# A nanobody against a RelE/StbE family toxin

The target was a RelE/StbE family addiction module toxin from Actinomycetes: MSVRWSIEFSEEVRIWYAGLTPTGKASTDRVLERLALQGNMLRMPHSRPLGDGLHELRFSCENVNRRITYVFDPDRRVVTLTTFRKQRQNERTEVLRARRAQAAHEASRHAEEKNGRRS

The starting nanobody, numbered sequentially along its chain: QVQLQESGGGLVQAGGSLRLSCTASGRTSSIGAMGWFRQAPGKEREFVATVNWSGTSTDYADSVKGRFTISRDNAKNTVYLQMNSLKPEDTAVYYCAATEDWITTNLGNYDYWGQGTQVTVSS

Co-folded model of the target and the binder:
Amino acid sequence: MSVRWSIEFSEEVRIWYAGLTPTGKASTDRVLERLALQGNMLRMPHSRPLGDGLHELRFSCENVNRRITYVFDPDRRVVTLTTFRKQRQNERTEVLRARRAQAAHEASRHAEEKNGRRS
Amino acid sequence: QVQLQESGGGLVQAGGSLRLSCTASGRTSSIGAMGWFRQAPGKEREFVATVNWSGTSTDYADSVKGRFTISRDNAKNTVYLQMNSLKPEDTAVYYCAATEDWITTNLGNYDYWGQGTQVTVSS
Repeated sequence: MSVRWSIEFSEEVRIWYAGLTPTGKASTDRVLERLALQGNMLRMPHSRPLGDGLHELRFSCENVNRRITYVFDPDRRVVTLTTFRKQRQNERTEVLRARRAQAAHEASRHAEEKNGRRS
Repeated sequence: QVQLQESGGGLVQAGGSLRLSCTASGRTSSIGAMGWFRQAPGKEREFVATVNWSGTSTDYADSVKGRFTISRDNAKNTVYLQMNSLKPEDTAVYYCAATEDWITTNLGNYDYWGQGTQVTVSS
């Protein structure tokens, strides 16, 4: 018996997802469902840890190798950050971009905790 | 930014059927999933069913599996709950809800709520 994890879309991921074809949405839906059901137990080949709490989902979508980066927040929440098409030499740049998004997310969460807000 | 309007509630005898509808308006492109929750007298609001934008992922509360079916009509921005084989314990106010995120059974992750529609199942 597993408890379903919530998955929050960043603005970037939400906009990308909304623009997918029906087939692209179906491919992405299967990966997101697996993440929601397995949470922090999801492993290669579907997810790879990138260090410092950053993770990437790995899948094919609309004939490209797709990545979605994410972190785990308290209360069984997955928070997505960035998405990119994996190309031969873009991983370093895209991981740095994801770490900046991670830092911004963590700063925002700390500000909300300090103000006593919760959603 | 998103408004939800339920319809289709009413009084029905046990064993009967009802179909609830929920139409979304406003910034509907931001909706990732929609669902139904219900609250019976003296009880906490509970999850009933959810469906993602594309209709490819659904989830149901154990108490309604096999009897209720959630579906959506993308052209109308409408989600439906087909309720068959209704029982007196299905009596509740049914609420439509929407989230900008992935489907979830956790009511705290739904940002937008309708006003509710009463379903009463008589024995």

All structures and outcomes here were computed, not measured, and come from assessing the interface of each predicted complex.

## CDR2 and the target's charged residues

The first candidate, S57R in CDR2, scored below the starting design. The binder's Ser57 had only grazed the target's Asp29 and Glu33. Arginine formed a salt bridge with Glu33 but also pressed against the target's Arg4, and the binder's Trp102 lost its backbone hydrogen bond to the target's Ile7. Repulsion and that loss may have outweighed the new bridge.

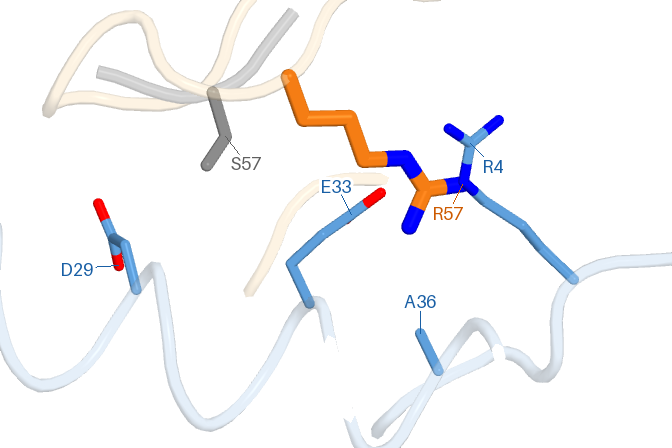
S57R near the target's Arg4, Asp29 and Glu33, with the old side chain gray, the new one orange and target residues blue. Each close-up shows one of several predicted models, with close polar atoms joined by dashes; only those that persist from model to model count as bonds in the text.

N52D/D59N, both in CDR2, came out far behind in the prediction. Originally, Asn52 hydrogen-bonded to the target's Asp29, and Asp59 formed a salt bridge with its Arg4. The variant could not be placed reliably. An acid facing Asp29 and a neutral amide facing Arg4 could each have contributed.

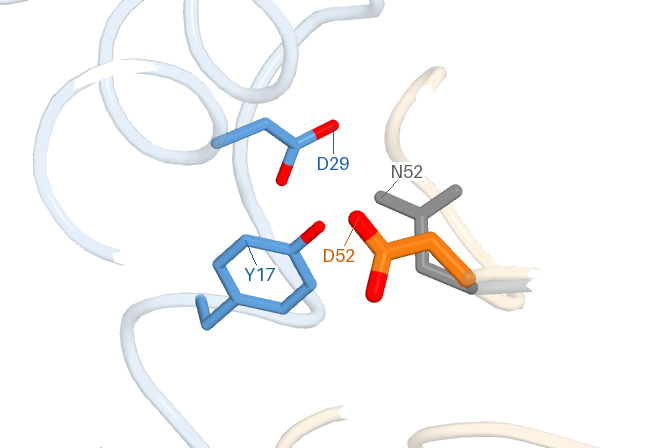
N52D overlaid on the earlier pose, with the target's Tyr17 and Asp29.

## CDR3 between strand and helix

W102L, in CDR3, was computed to be highly unfavorable. The binder's tryptophan had lain between the target's strand residues Ile7 and Phe9 and its helix residues Asp29, Leu32 and Glu33. With leucine, no dependable binding mode emerged, perhaps because the smaller side chain could not span that space.

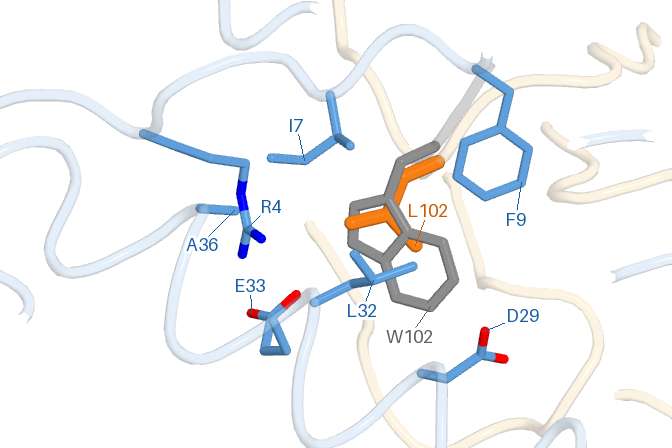
W102L among the target's Ile7, Phe9, Asp29, Leu32 and Glu33.

W102R also scored far below the starting design, leaving the nanobody's placement uncertain. Arginine might have paired with the target's nearby acids, but it lacks the broad aromatic face that tryptophan presented to Ile7, Phe9 and Leu32.

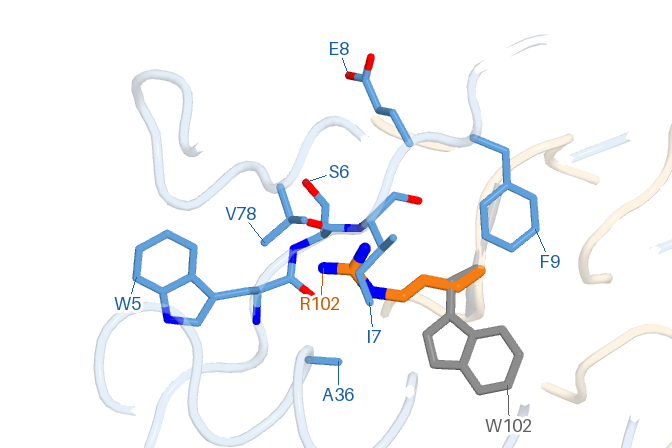
W102R overlaid on the earlier pose, near the target's Ile7, Phe9 and Ala36.

## CDR1 and CDR2 along the helices

S30W/S57I, in CDR1 and CDR2 respectively, was expected to be a stronger binder and became the best design so far. Ile57 rested against the target's Asp29 and Glu33, which serine had hardly reached, without bringing a positive charge near Arg4. Ser30 had brushed the target's Arg14, whereas Trp30 found no consistent partner. Elsewhere, the binder's Asp101 gained a salt bridge to the target's Arg77. The contacts point toward Ile57, but neither replacement was tried alone.

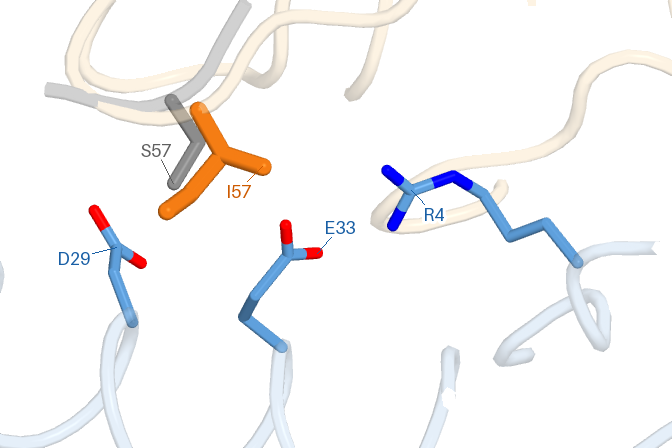
S57I beside the target's Arg4, Asp29 and Glu33.

With D59G in CDR2, the prediction fell far behind the best design so far. Aspartate had leaned against the target's Arg4 and paired with its charge, and the glycine variant had no trustworthy pose. Losing the side chain and loosening the backbone were both plausible causes.

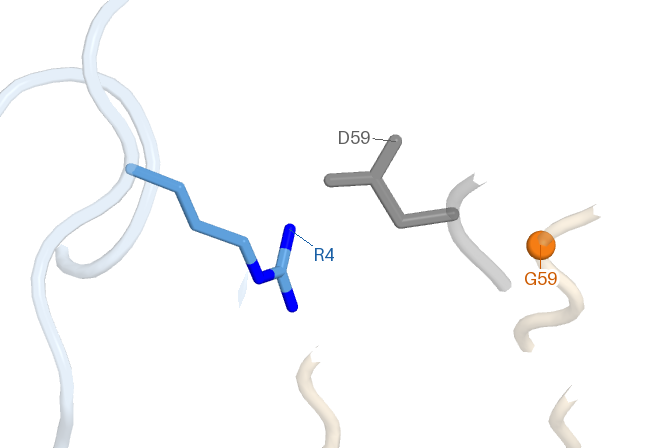
D59G with the target's Arg4.

## The pocket beside Ile7 and Phe9

W102M was expected to be a much weaker binder. By now this CDR3 tryptophan also touched the target's Tyr17 and hydrogen-bonded to Asp29. Methionine, though hydrophobic, gave no reliable complex. Like leucine and arginine, it probably could not stand in for a large, rigid ring.

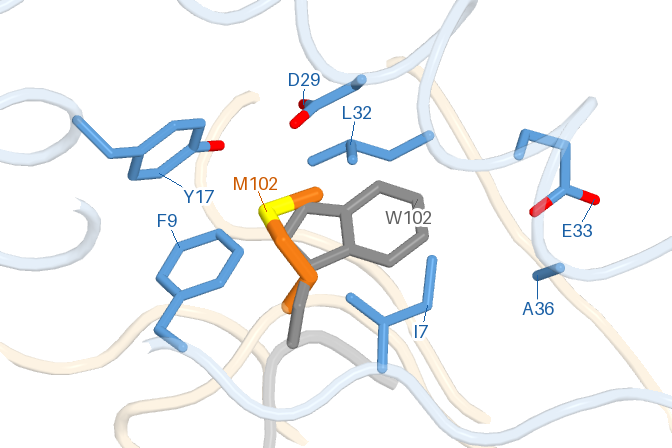
W102M among the target's Ile7, Phe9, Tyr17, Asp29 and Leu32.

## Around Asp29 and Glu33

S54R, in CDR2, came out ahead in the prediction and was carried forward. Serine's hydrogen bond to the target's Asp29 became a salt bridge, and the long arginine lay along Lys25 and Ala26 of the same helix. The nanobody shifted, and its Asn52 and Thr56 lost their hydrogen bonds to Asp29. Charge pairing and broader contact apparently more than compensated.

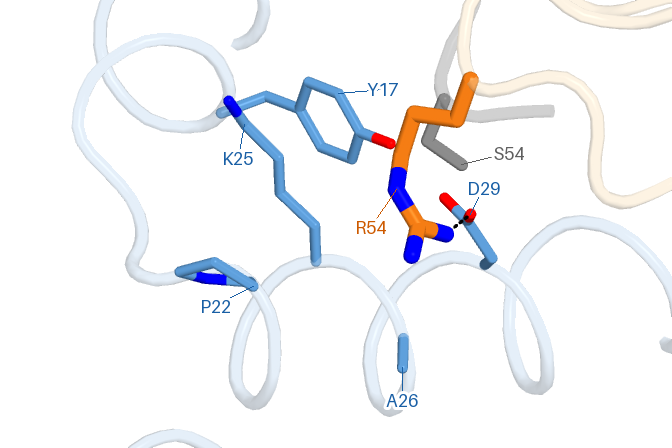
S54R against the target's Lys25, Ala26 and Asp29.

The CDR3 replacement I103E was computed to be strongly unfavorable. Isoleucine had only skimmed the target's Arg4 and Glu33, yet with glutamate the binding mode became uncertain. Repulsion from Glu33, or the cost of partly burying a charge, may have exceeded any attraction to Arg4.

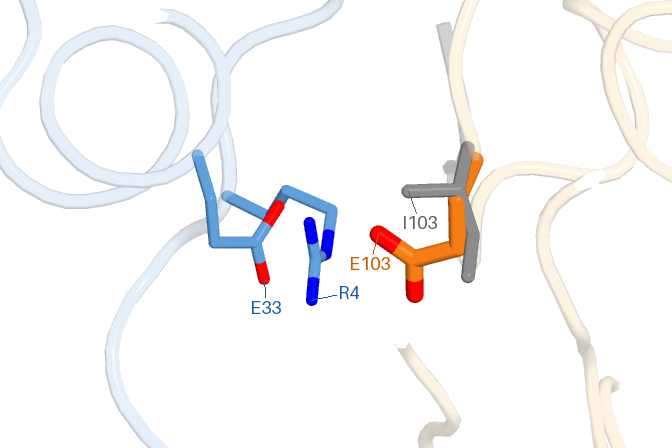
I103E overlaid on the earlier pose, with the target's Arg4 and Glu33.

## CDR1 near Lys25

I31T, in CDR1, scored below the best design so far. Isoleucine had made no lasting contact, while threonine reached the target's Lys25. However, the nanobody moved: its Arg54 left Lys25, and its Trp30 lost a contact it had acquired with the target's Arg14. Other contacts formed too, so the cause of the decline was unclear.

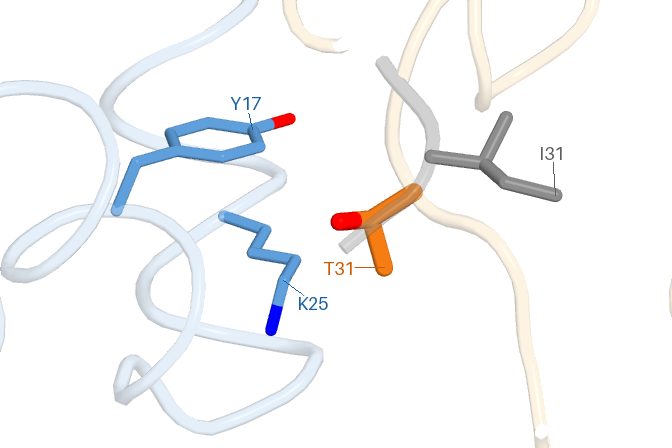
I31T near the target's Tyr17 and Lys25, with the earlier binder overlaid on the new pose.

## CDR3 along the strand

D101I left the prediction essentially unchanged and was not kept. This CDR3 aspartate had touched the target's Glu8 and hydrogen-bonded to the backbone of Phe9. Isoleucine retained only the Glu8 contact, and the pose changed, costing the binder's Asp59 its salt bridge to Arg4. Removing an acid from beside Glu8 may have offset the losses.

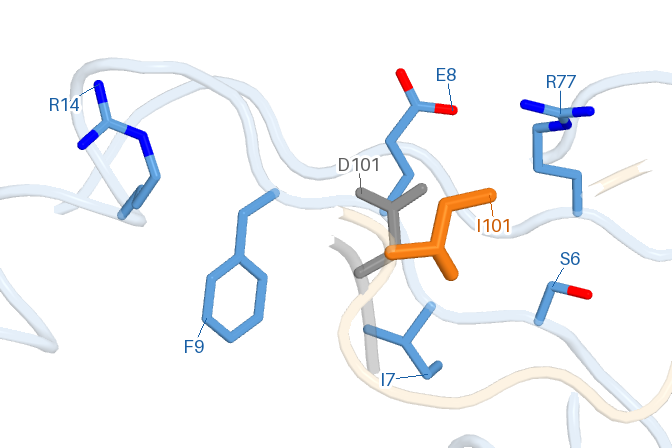
D101I beside the target's Glu8, Phe9 and Arg14.

I103F was computed to be favorable and became the best design so far. Where the CDR3 isoleucine had made only glancing contact, phenylalanine settled against the target's Arg4, and its backbone hydrogen-bonded to that of Ile7. Aromatic rings pair well with arginine, which may have helped seat the loop along the strand. In the shifted pose, the binder's Thr56 bonded to the target's Glu33, while the Asp59 salt bridge was lost, so that bridge seemed dispensable here.

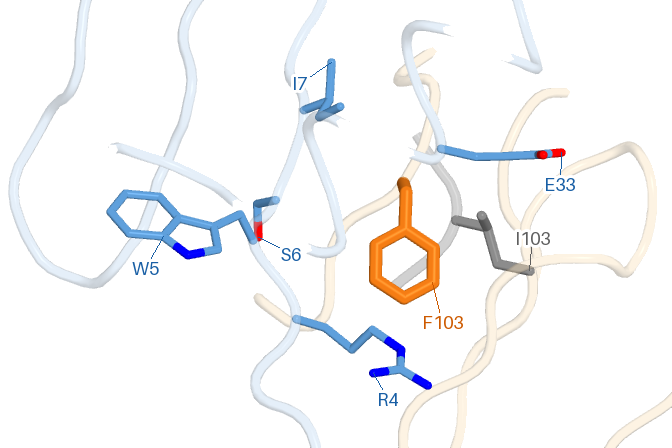
I103F with the target's Arg4, Ile7 and Glu33.

## CDR3 beside Arg14

The candidate with E100T in CDR3 scored above the best design so far and replaced it. Glutamate had formed a salt bridge with the target's Arg14, and threonine kept in contact through a hydrogen bond instead. Meanwhile, the binder's Trp30 came to rest on the target's Ile15 and Ala18. The compact side chain may have allowed a closer fit, worth more than the charge pair.

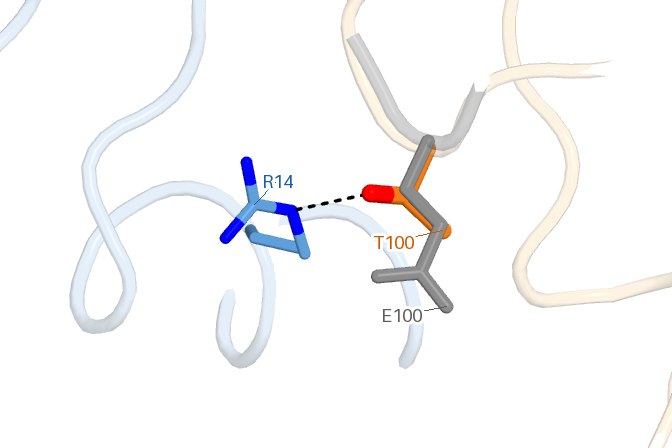
E100T next to the target's Arg14.

At the same position, T100N was expected to be a weaker binder. Asparagine still touched the target's Arg14 but lost the hydrogen bond. Polarity alone seemed insufficient, and threonine's hydroxyl was probably better placed.

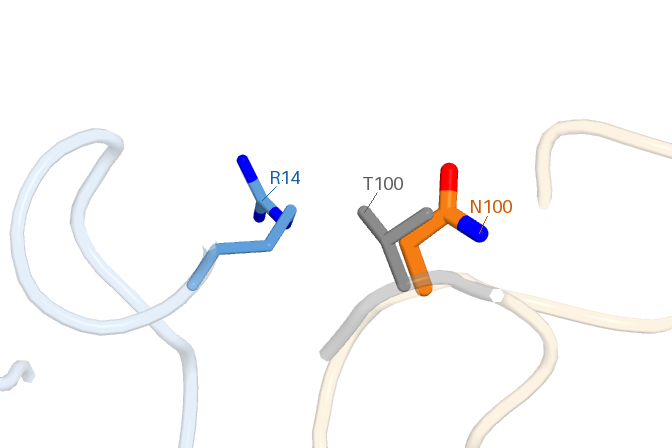
T100N next to the target's Arg14.

D101G/N109G, both in CDR3, came out behind in the prediction. Asp101 had bonded to the backbone of the target's Phe9 and formed a salt bridge with Arg14, while Asn109 hydrogen-bonded to the target's Glu8. Gly101 only brushed Ile7 and Phe9, and Gly109 had no regular contact. Lost bonds and a more flexible loop could explain the drop, though the two replacements could not be separated.

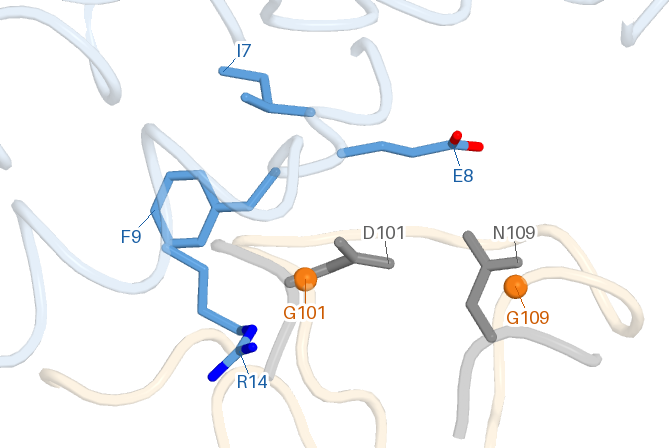
D101G/N109G with the target's Ile7, Glu8, Phe9 and Arg14.

## CDR2 facing the helix acids

R54Q, in CDR2, was computed to be unfavorable. In the current pose, arginine lay against the target's Ala26 and Asp29 and formed a salt bridge with Glu33, despite the nearby Arg30. Glutamine kept only the Asp29 contact. Together with the earlier serine, this suggested that the position benefited from both reach and positive charge.

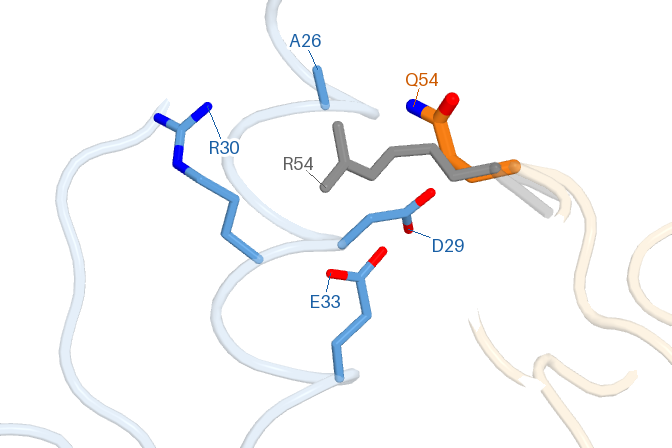
R54Q near the target's Ala26, Asp29, Arg30 and Glu33.

## What this target wants from a binder

The best design overall carried S30W/S54R/S57I/E100T/I103F and scored far above the start, with a confidently predicted interface: QVQLQESGGGLVQAGGSLRLSCTASGRTSWIGAMGWFRQAPGKEREFVATVNWRGTITDYADSVKGRFTISRDNAKNTVYLQMNSLKPEDTAVYYCAATTDWFTTNLGNYDYWGQGTQVTVSS

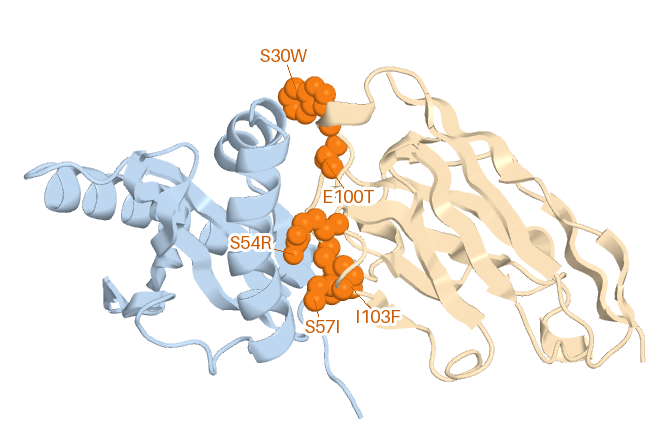
The final complex, with the target pale blue, the binder pale orange and side chains that differ from the start as orange spheres.

Above all, the predictions favored tryptophan at binder position 102, filling the space around the target's Ile7, Phe9 and Leu32. Beside it, they favored an aromatic residue at 103 against Arg4, with both binder residues making backbone bonds to Ile7. They also preferred arginine at 54 for the target's Asp29 and Glu33, and threonine at 100 for its Arg14. Isoleucine at 57 and tryptophan at 30 added contact with the target's helices, although they were only tested together. Position 101 tolerated either aspartate or isoleucine.

The predictions argued against leucine, methionine or arginine at binder position 102, glutamate at 103, arginine at 57 and threonine at 31. They also disfavored glycine at 59, glycines at 101 and 109 together, and N52D/D59N. On this charged surface, a salt bridge was not always a gain, and the favored side chains were those that also suited their neighbors.